Designing a minibinder against a mycobacterial pyridoxamine 5'-phosphate oxidase

The starting design is a helical minibinder of 80 residues, set against pyridoxamine 5'-phosphate oxidase from Mycobacteriaceae. Every structure described here is computed, and every effect on binding is a prediction, not a measurement.

Target sequence: MTSLYPQPAVAMTTDECWARLSSMSLGRLVTVAGGEPEIVPVNFAVQRRTVIIRTGPGTKLRDVQTNPRVLFEVDDHTFETGWSVVVRGEASVLTDADEIAGAERAQVLPWIASPKDTFIRIDPTAIHGRVFSFLSQQNISYESR

Starting binder sequence: NRKLTDEELEEIAKEIIEAHKEGEFQEIMNFLKNVEQQEEPEKNYEKVFKLLEELGAEESLIEALKAVAEEFLRRKRRRQ

Computed backbone of the complex, before any changes:
């Protein structure tokens, strides 16, 4: 059925969520340690139906080890539309040599790679995404400016 | 940058179906990027999506891949 008005939000299928994530390389990791949320940008790759993050030592790694329950989010937009995918999951540090070798092969955009780097894998418990329309905001923006 | 053959497009469609069965969406994205990087990407995407339909891929997968392909094409036009 064709709507008379632009749809402001449409739920993504699981396939679209994974496809959209896999088309991107930068996301946002949300951790909660000691009741304090933190949000940081991370480079990532999708491996099967998990999210792989390469990281050096620091607060991000420590927070995940303290509380493995995390959120991960990716979004993009044009002036007309946008989308967002949120992954809820359990984060773990990869220690198995075969898993590390697989993660090395999956890395698409290495920051400065270092032998000290570790990999965090997010095993999802839920994945949700939405597509948004900005048609009315786009019209207002052009006319107001 | 070269012209992809019909046989190569058929192989790409079959590989996408296999990758989807294994949950390997990064491989699927790599195939879509390869199509985007060659000659006539819009026409080749259309062929791939029709082949996916003929091979019995789920409609939800095909629609998801069309959305991503449109985004890859949009990004390519901006790089001109």
């Amino acid at each position: 059925m064709t709507s008379l008005y632009p749809q402001p939000a449409v739920a993504m299928t699981t396939d679209e969520c994974w496809a959209r994530l896999s088309s991107m390389s930068l996301g946002r990791l949300v951790t909660v340690a000691g009741g304090e949320p933190e949000i940081v940008p991370v480079n990532f790759a999708v491996q099967r139906r998990t999210v792989i993050i390469r990281t050096g030592p620091g607060t991000k790694l420590r927070d995940v080890q303290t509380n493995p329950r995390v959120l991960f989010e990716v979004d993009d937009h044009t002036f007309e539309t946008g989308w967002s995918v949120v992954v809820r999951g359990e984060a773990s540090v990869l220690t198995d040599a075969d898993e590390i070798a697989g993660a090395e092969r999956a890395q698409v955009l290495p920051w400065i790679a270092s032998p000290k780097d570790t990999f965090i894998r997010i095993d999802p418990t839920a994945i949700h995404g939405r597509v948004f329309s900005f048609l009315s905001q786009q019209n207002i923006s052009y006319e107001s400016r | 940058n070269r012209k992809l053959t019909d046989e190569e497009l058929e192989e790409i469609a079959k590989e996408i179906i296999e990758a989807h069965k294994e949950g390997e969406f990064q491989e699927i994205m790599n195939f879509l990027k390869n199509v985007e990087q060659q000659e006539e990407p819009e026409k080749n995407y259309e062929k791939v999506f029709k082949l996916l339909e003929e091979l019995g891929a789920e409609e939800s997968l095909i629609e998801a891949l069309k959305a991503v392909a449109e985004e890859f094409l949009r990004r390519k036009r901006r790089r001109q």

The binder lies along a target helix that runs through Asp15, Glu16, Trp18, Ala19, Ser22 and Ser23. Its second helix brings Phe25 and Met29 to this surface, and its fourth brings Ala64, Val68 and Phe72. Binder His20 and Ser60 hydrogen bond to target Asp15. To one side, binder Glu22 and Glu24 pair with Arg48 in a target loop. Farther along, binder Arg74 and Arg75 meet target Thr78 and Asp76.

Each mutant carries one swap in the binder and is compared with the parent, meaning the best design so far.

Q: Phe25, in the binder's second helix, packs against target Asp15, Trp18 and Ala19. What comes of changing Phe25 to Met?

A: Predicted affinity decreases. Methionine still reaches Trp18 and Ala19 and adds target Ser22, but it loses Asp15, and binder His20 stops packing against that aspartate too. A flexible chain probably covers this patch less well than a flat ring.

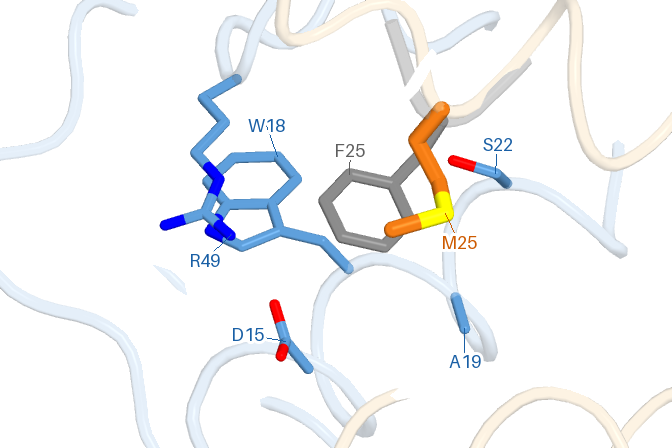
Phe25 to Met, with the old side chain in gray, the new in orange, and target Asp15, Trp18, Ala19, Ser22 and Arg49 in blue. The close-ups each come from a single predicted structure, whose polar contacts are dashed; the text follows the consensus of the predictions, so the two can differ.

Q: Leu65, in the fourth helix, only grazes target Ala19. What follows from Leu65 to Lys?

A: The swap is expected to reduce affinity greatly, and the mutant has no reliable modelled position on the target. So faint a contact hardly explains this. The leucine may help hold the binder's own helices together, a job poorly suited to a charged side chain.

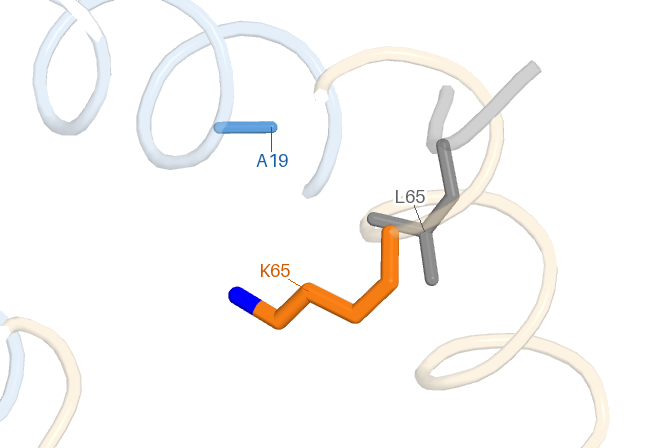
Leu65 to Lys, beside target Ala19.

Q: Glu24, in the loop before the second helix, forms a salt bridge with target Arg48. How does Glu24 to Lys fare?

A: Predicted affinity falls sharply, and the complex can no longer be modelled with confidence. Reversing the charge would remove the salt bridge and bring two positive groups together, which is the likely cause.

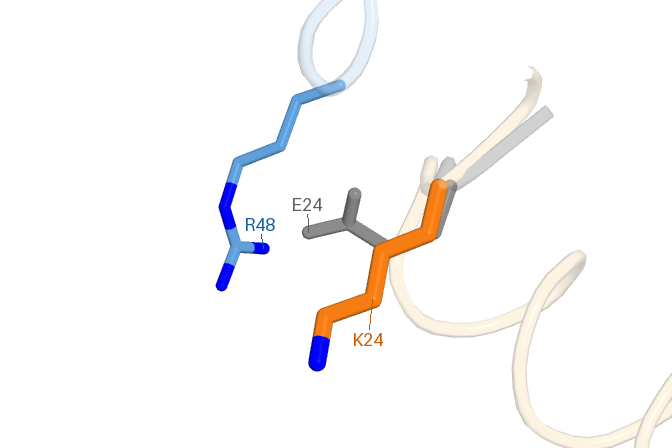
Glu24 to Lys, overlaid on the parent's pose, with target Arg48.

Q: Leu61, in the fourth helix, makes glancing contact with target Asp15. What does Leu61 to His do?

A: It is expected to reduce affinity by a wide margin, and it leaves the binder's placement uncertain. Histidine can hydrogen bond to an aspartate, but a polar ring here may disturb packing within the binder. The contacts alone do not settle the matter.

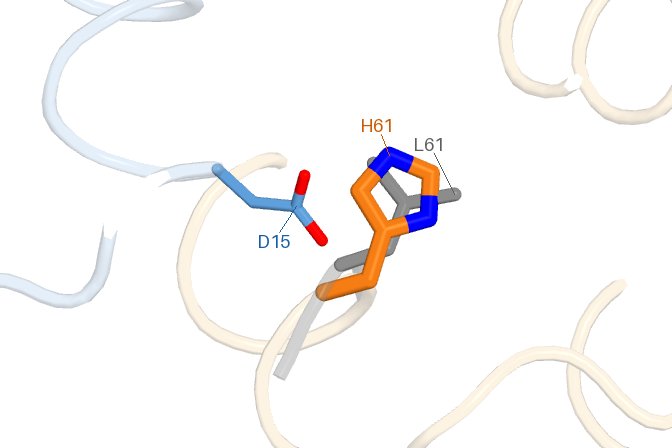
Leu61 to His, overlaid on the parent's pose, with target Asp15.

Q: Phe72, farther along the fourth helix, rests on target Ser23. What happens with Phe72 to Thr?

A: Predicted affinity is essentially unchanged, and the parent stays. Threonine makes no lasting contact with the target, while binder Met29 leaves Ser23 and binder Arg74 leaves target Thr78. Salt bridges appear from binder Glu71 to target Arg20 and from binder Arg78 to target Glu80, perhaps offsetting the lost packing.

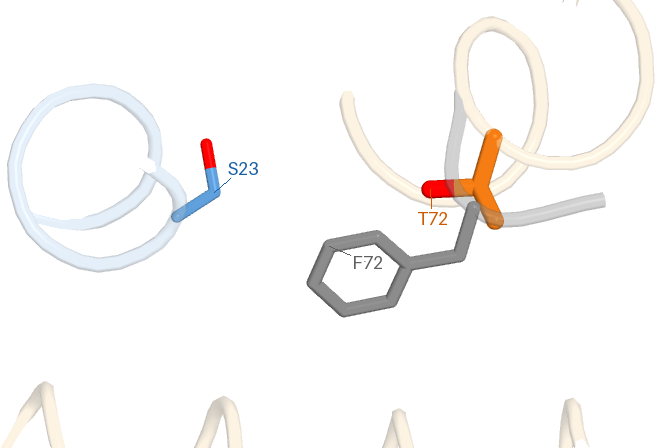
Phe72 to Thr, beside target Ser23.

Q: Back at the loop glutamate that pairs with target Arg48, what is the effect of Glu24 to Arg?

A: A large decrease in affinity is predicted, with no dependable arrangement of the two proteins. Arginine and lysine differ in shape but give the same result, which points to their shared positive charge, or the loss of the acid, as the cause.

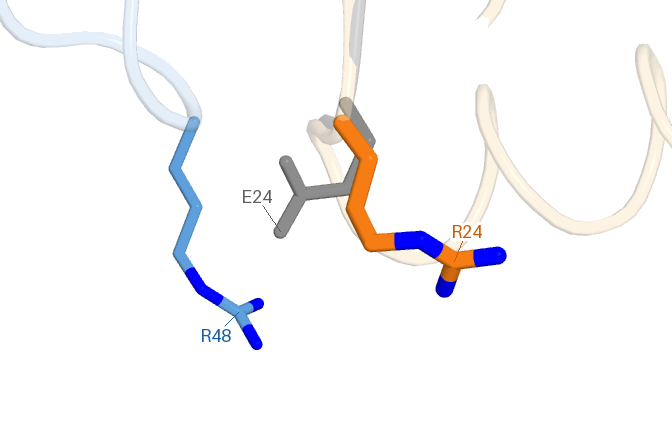
Glu24 to Arg, overlaid on the parent's pose, with target Arg48.

Q: Gly23, in the same binder loop, scarcely touches target Arg48 and Arg49. What about Gly23 to Asp?

A: This swap is expected to enhance affinity, and the mutant becomes the parent. Aspartate packs against both arginines and forms a salt bridge with Arg49. Elsewhere, binder Val68 gains contact with target Arg20. The benefit plausibly comes from putting a negative side chain beside a positive loop, where glycine has none to offer.

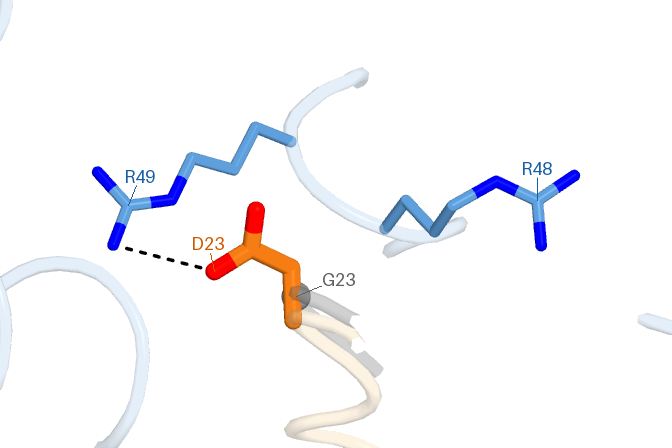
Gly23 to Asp, with target Arg48 and Arg49.

Q: With Asp23 now carried forward, Phe25 still covers target Asp15, Trp18 and Ala19. What results from Phe25 to Lys?

A: Predicted affinity drops steeply, and no trustworthy pose emerges. Lysine gives up the ring's broad nonpolar face and brings a positive charge near target Arg48 and Arg49. Either change could contribute.

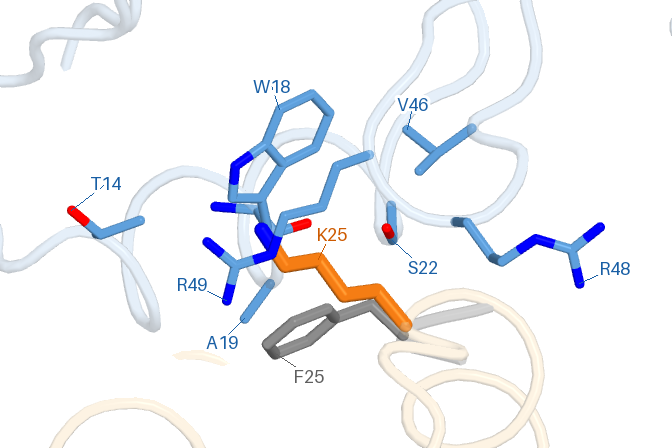
Phe25 to Lys, overlaid on the parent's pose, with target residues including Trp18, Ala19, Arg48 and Arg49.

Q: Met29, a turn along the second helix, lies against target Ala19, Ser22 and Ser23. How does the design respond to Met29 to Phe?

A: The expected loss of affinity is large, and the modelling cannot place the binder with confidence. Both residues are hydrophobic, so shape is the likelier issue. Methionine can bend to follow these small target residues, whereas a rigid ring may hold the helices apart.

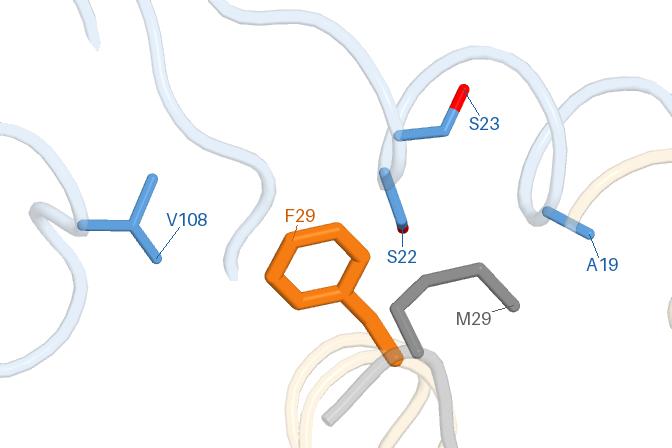
Met29 to Phe, with target Ala19, Ser22, Ser23 and Val108.

Q: Consider again the phenylalanine over target Asp15, Trp18 and Ala19. What does Phe25 to Leu bring?

A: Predicted affinity decreases greatly. Leucine keeps only the contact with Trp18, and binder His20 loses both its hydrogen bond and its packing with Asp15. Being hydrophobic is apparently not enough here, as the shorter side chain fails to span the patch.

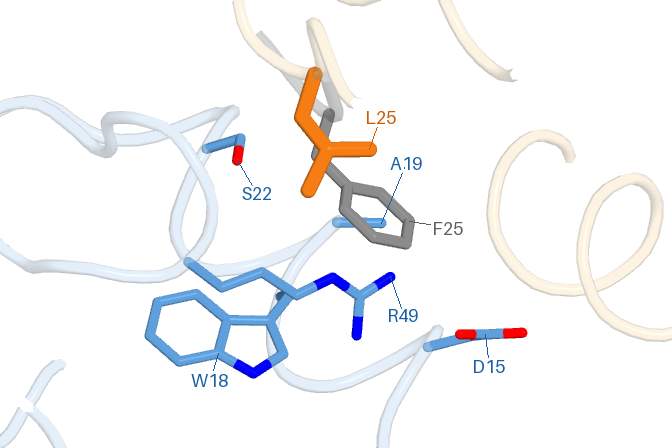
Phe25 to Leu, with target Asp15, Trp18, Ala19, Ser22 and Arg49.

Q: Starting from the same ring and the same contacts, where does Phe25 to Glu lead?

A: The swap is expected to reduce affinity, though less severely than leucine. Glutamate turns away from the target helix, packs against target Val46 and Arg49, hydrogen bonds to the backbone of Arg48 and Arg49, and forms a salt bridge with Arg49. Binder Asp23 also gains a backbone hydrogen bond with Arg48. However, binder His20 lets go of Asp15, and the new polar contacts seem unable to repay what is lost on the helix.

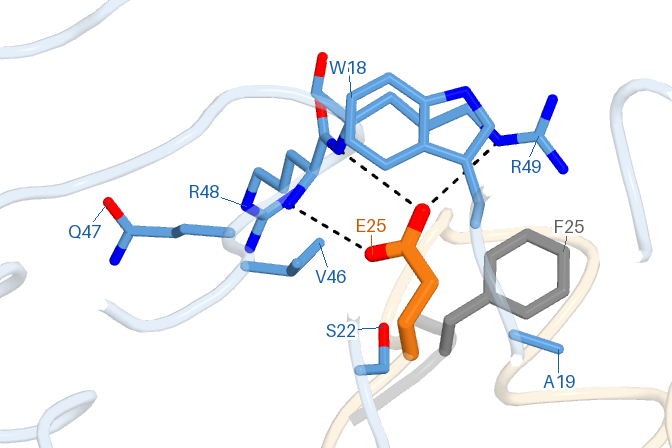
Phe25 to Glu, with target residues including Trp18, Val46, Arg48 and Arg49.

Q: Ala67, in the fourth helix, just brushes target Glu16 and Arg20. What is the outcome of Ala67 to Asp?

A: Predicted affinity goes down. The aspartate sits near the like charge of Glu16 and forms no salt bridge with Arg20, while binder Val68 loses its contact with that arginine. Repulsion is the probable reason, and aspartate's poor fit within helices may add to it.

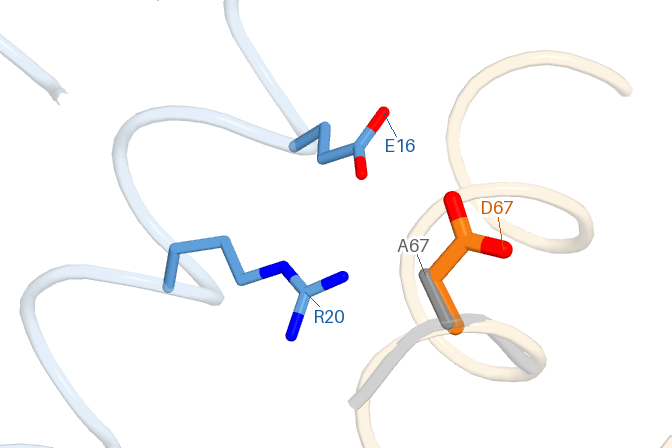
Ala67 to Asp, with target Glu16 and Arg20.

Q: Its neighbor Val68 packs against target Ala19 and Arg20. What follows from Val68 to Ala?

A: A large reduction in affinity is expected. Alanine keeps no consistent contact with the target. Since target Ala19 is itself small, the binder presumably has to supply the bulk that closes the gap between the helices.

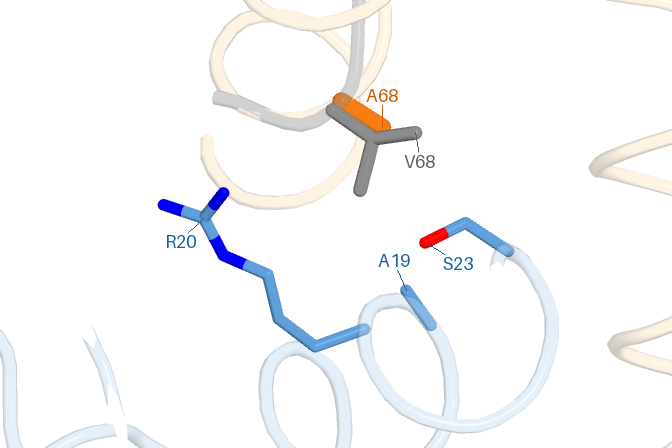
Val68 to Ala, with target Ala19, Arg20 and Ser23.

Q: Glu71, in the fourth helix, lies close to the like charge of target Asp76. What does Glu71 to Asn change?

A: Predicted affinity stays about level, so the parent is kept. The neutral asparagine only skims Asp76. Meanwhile, binder Ser60 loses its hydrogen bond to target Asp15, and binder Ala64 stops packing there. Any relief from repulsion may be small or cancelled by these losses.

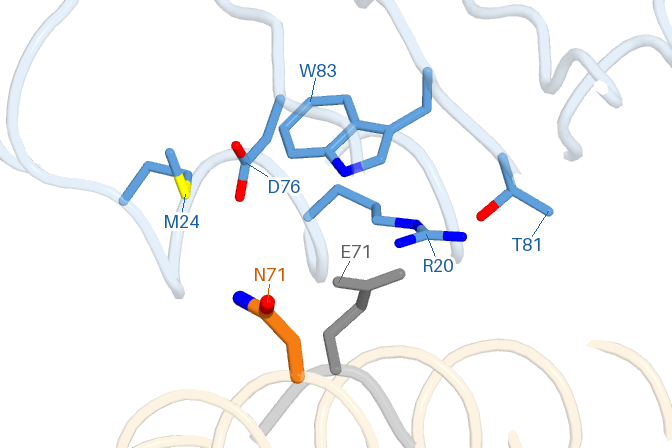
Glu71 to Asn, with target Arg20, Met24, Asp76, Thr81 and Trp83.

Q: Returning to the ring against target Asp15, Trp18 and Ala19, how does Phe25 to Ile compare?

A: It is expected to reduce affinity sharply, and the binder finds no convincing position. Isoleucine branches close to the backbone and, like leucine, probably lacks the reach and flat surface needed to cover this patch.

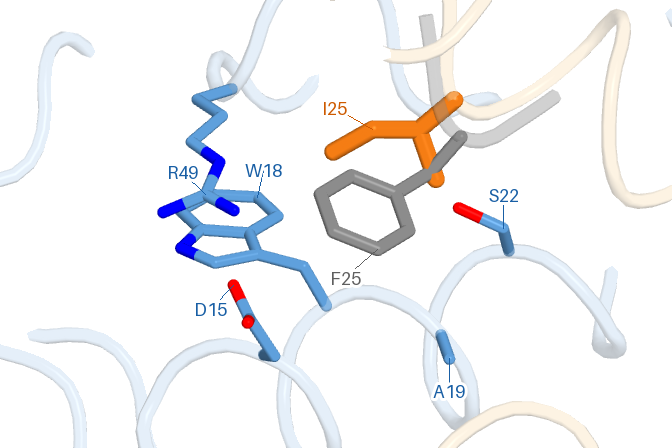
Phe25 to Ile, with target Asp15, Trp18, Ala19, Ser22 and Arg49.

Q: Gln26, in the second helix, lightly touches target Ser22 and Val46. What comes of Gln26 to His?

A: There is a large decrease in predicted affinity. Histidine makes the same faint contacts, so the local picture does not explain it. On the fourth helix, binder Ala64 leaves target Asp15, and Val68 trades target Arg20 for Ser23, suggesting that the binder has shifted on the surface.

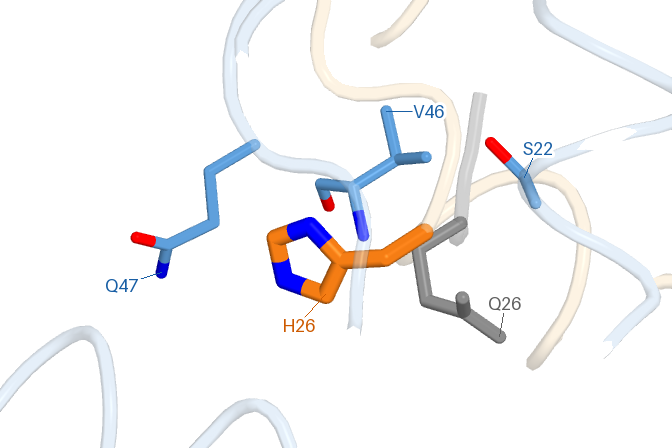
Gln26 to His, with target Ser22, Val46 and Gln47.

Q: The parent's phenylalanine still lies over target Asp15, Trp18 and Ala19. What happens with Phe25 to Trp?

A: Predicted affinity increases, and this mutant becomes the parent. Tryptophan keeps the same partners, and binder Ser60 now packs against Asp15 as well as hydrogen bonding to it. Since Met, Lys, Leu, Glu and Ile all fall short of phenylalanine, the site appears to favor a broad aromatic face, and the larger ring probably fills it more completely.

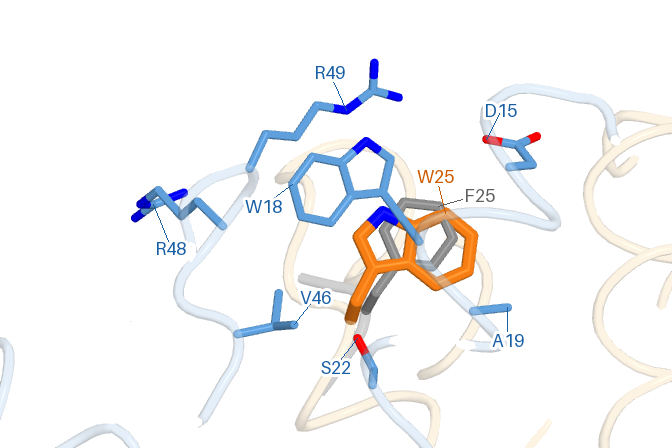
Phe25 to Trp, with target residues including Asp15, Trp18, Ala19 and Arg49.

The best design overall carries Gly23 to Asp and Phe25 to Trp. Its predicted affinity is far higher than that of the starting design, and its interface is modelled with confidence.

Final binder sequence: NRKLTDEELEEIAKEIIEAHKEDEWQEIMNFLKNVEQQEEPEKNYEKVFKLLEELGAEESLIEALKAVAEEFLRRKRRRQ

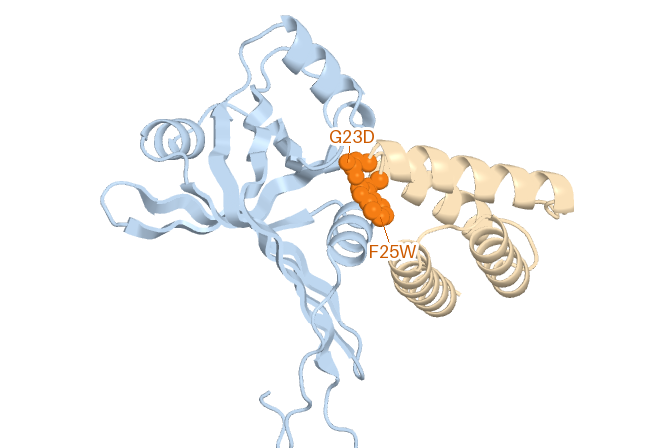
The whole final complex, with the target in pale blue, the binder in pale orange, and side chains that differ from the start as orange spheres.

The predictions favor a binder that covers the target helix with closely fitted side chains and meets the nearby arginine loop with acids. On the helix, binder position 25 does best with a large aromatic ring over target Asp15, Trp18 and Ala19. Flexible Met29 and branched Val68 complete the packing around Ala19, while binder His20 and Ser60 hydrogen bond to Asp15. At the loop, binder Asp23 and Glu24 pair with target Arg49 and Arg48.

The predictions argue against positive charge at binder position 24, the nonaromatic residues tried at 25, a rigid ring at 29, an acid at 67 beside target Glu16, and a smaller side chain at 68. They also favor keeping Gln26, Leu61 and Leu65, even though these touch the target only lightly in the starting design. Positions 71 and 72 look more tolerant, as each accepts a smaller polar residue with little predicted change.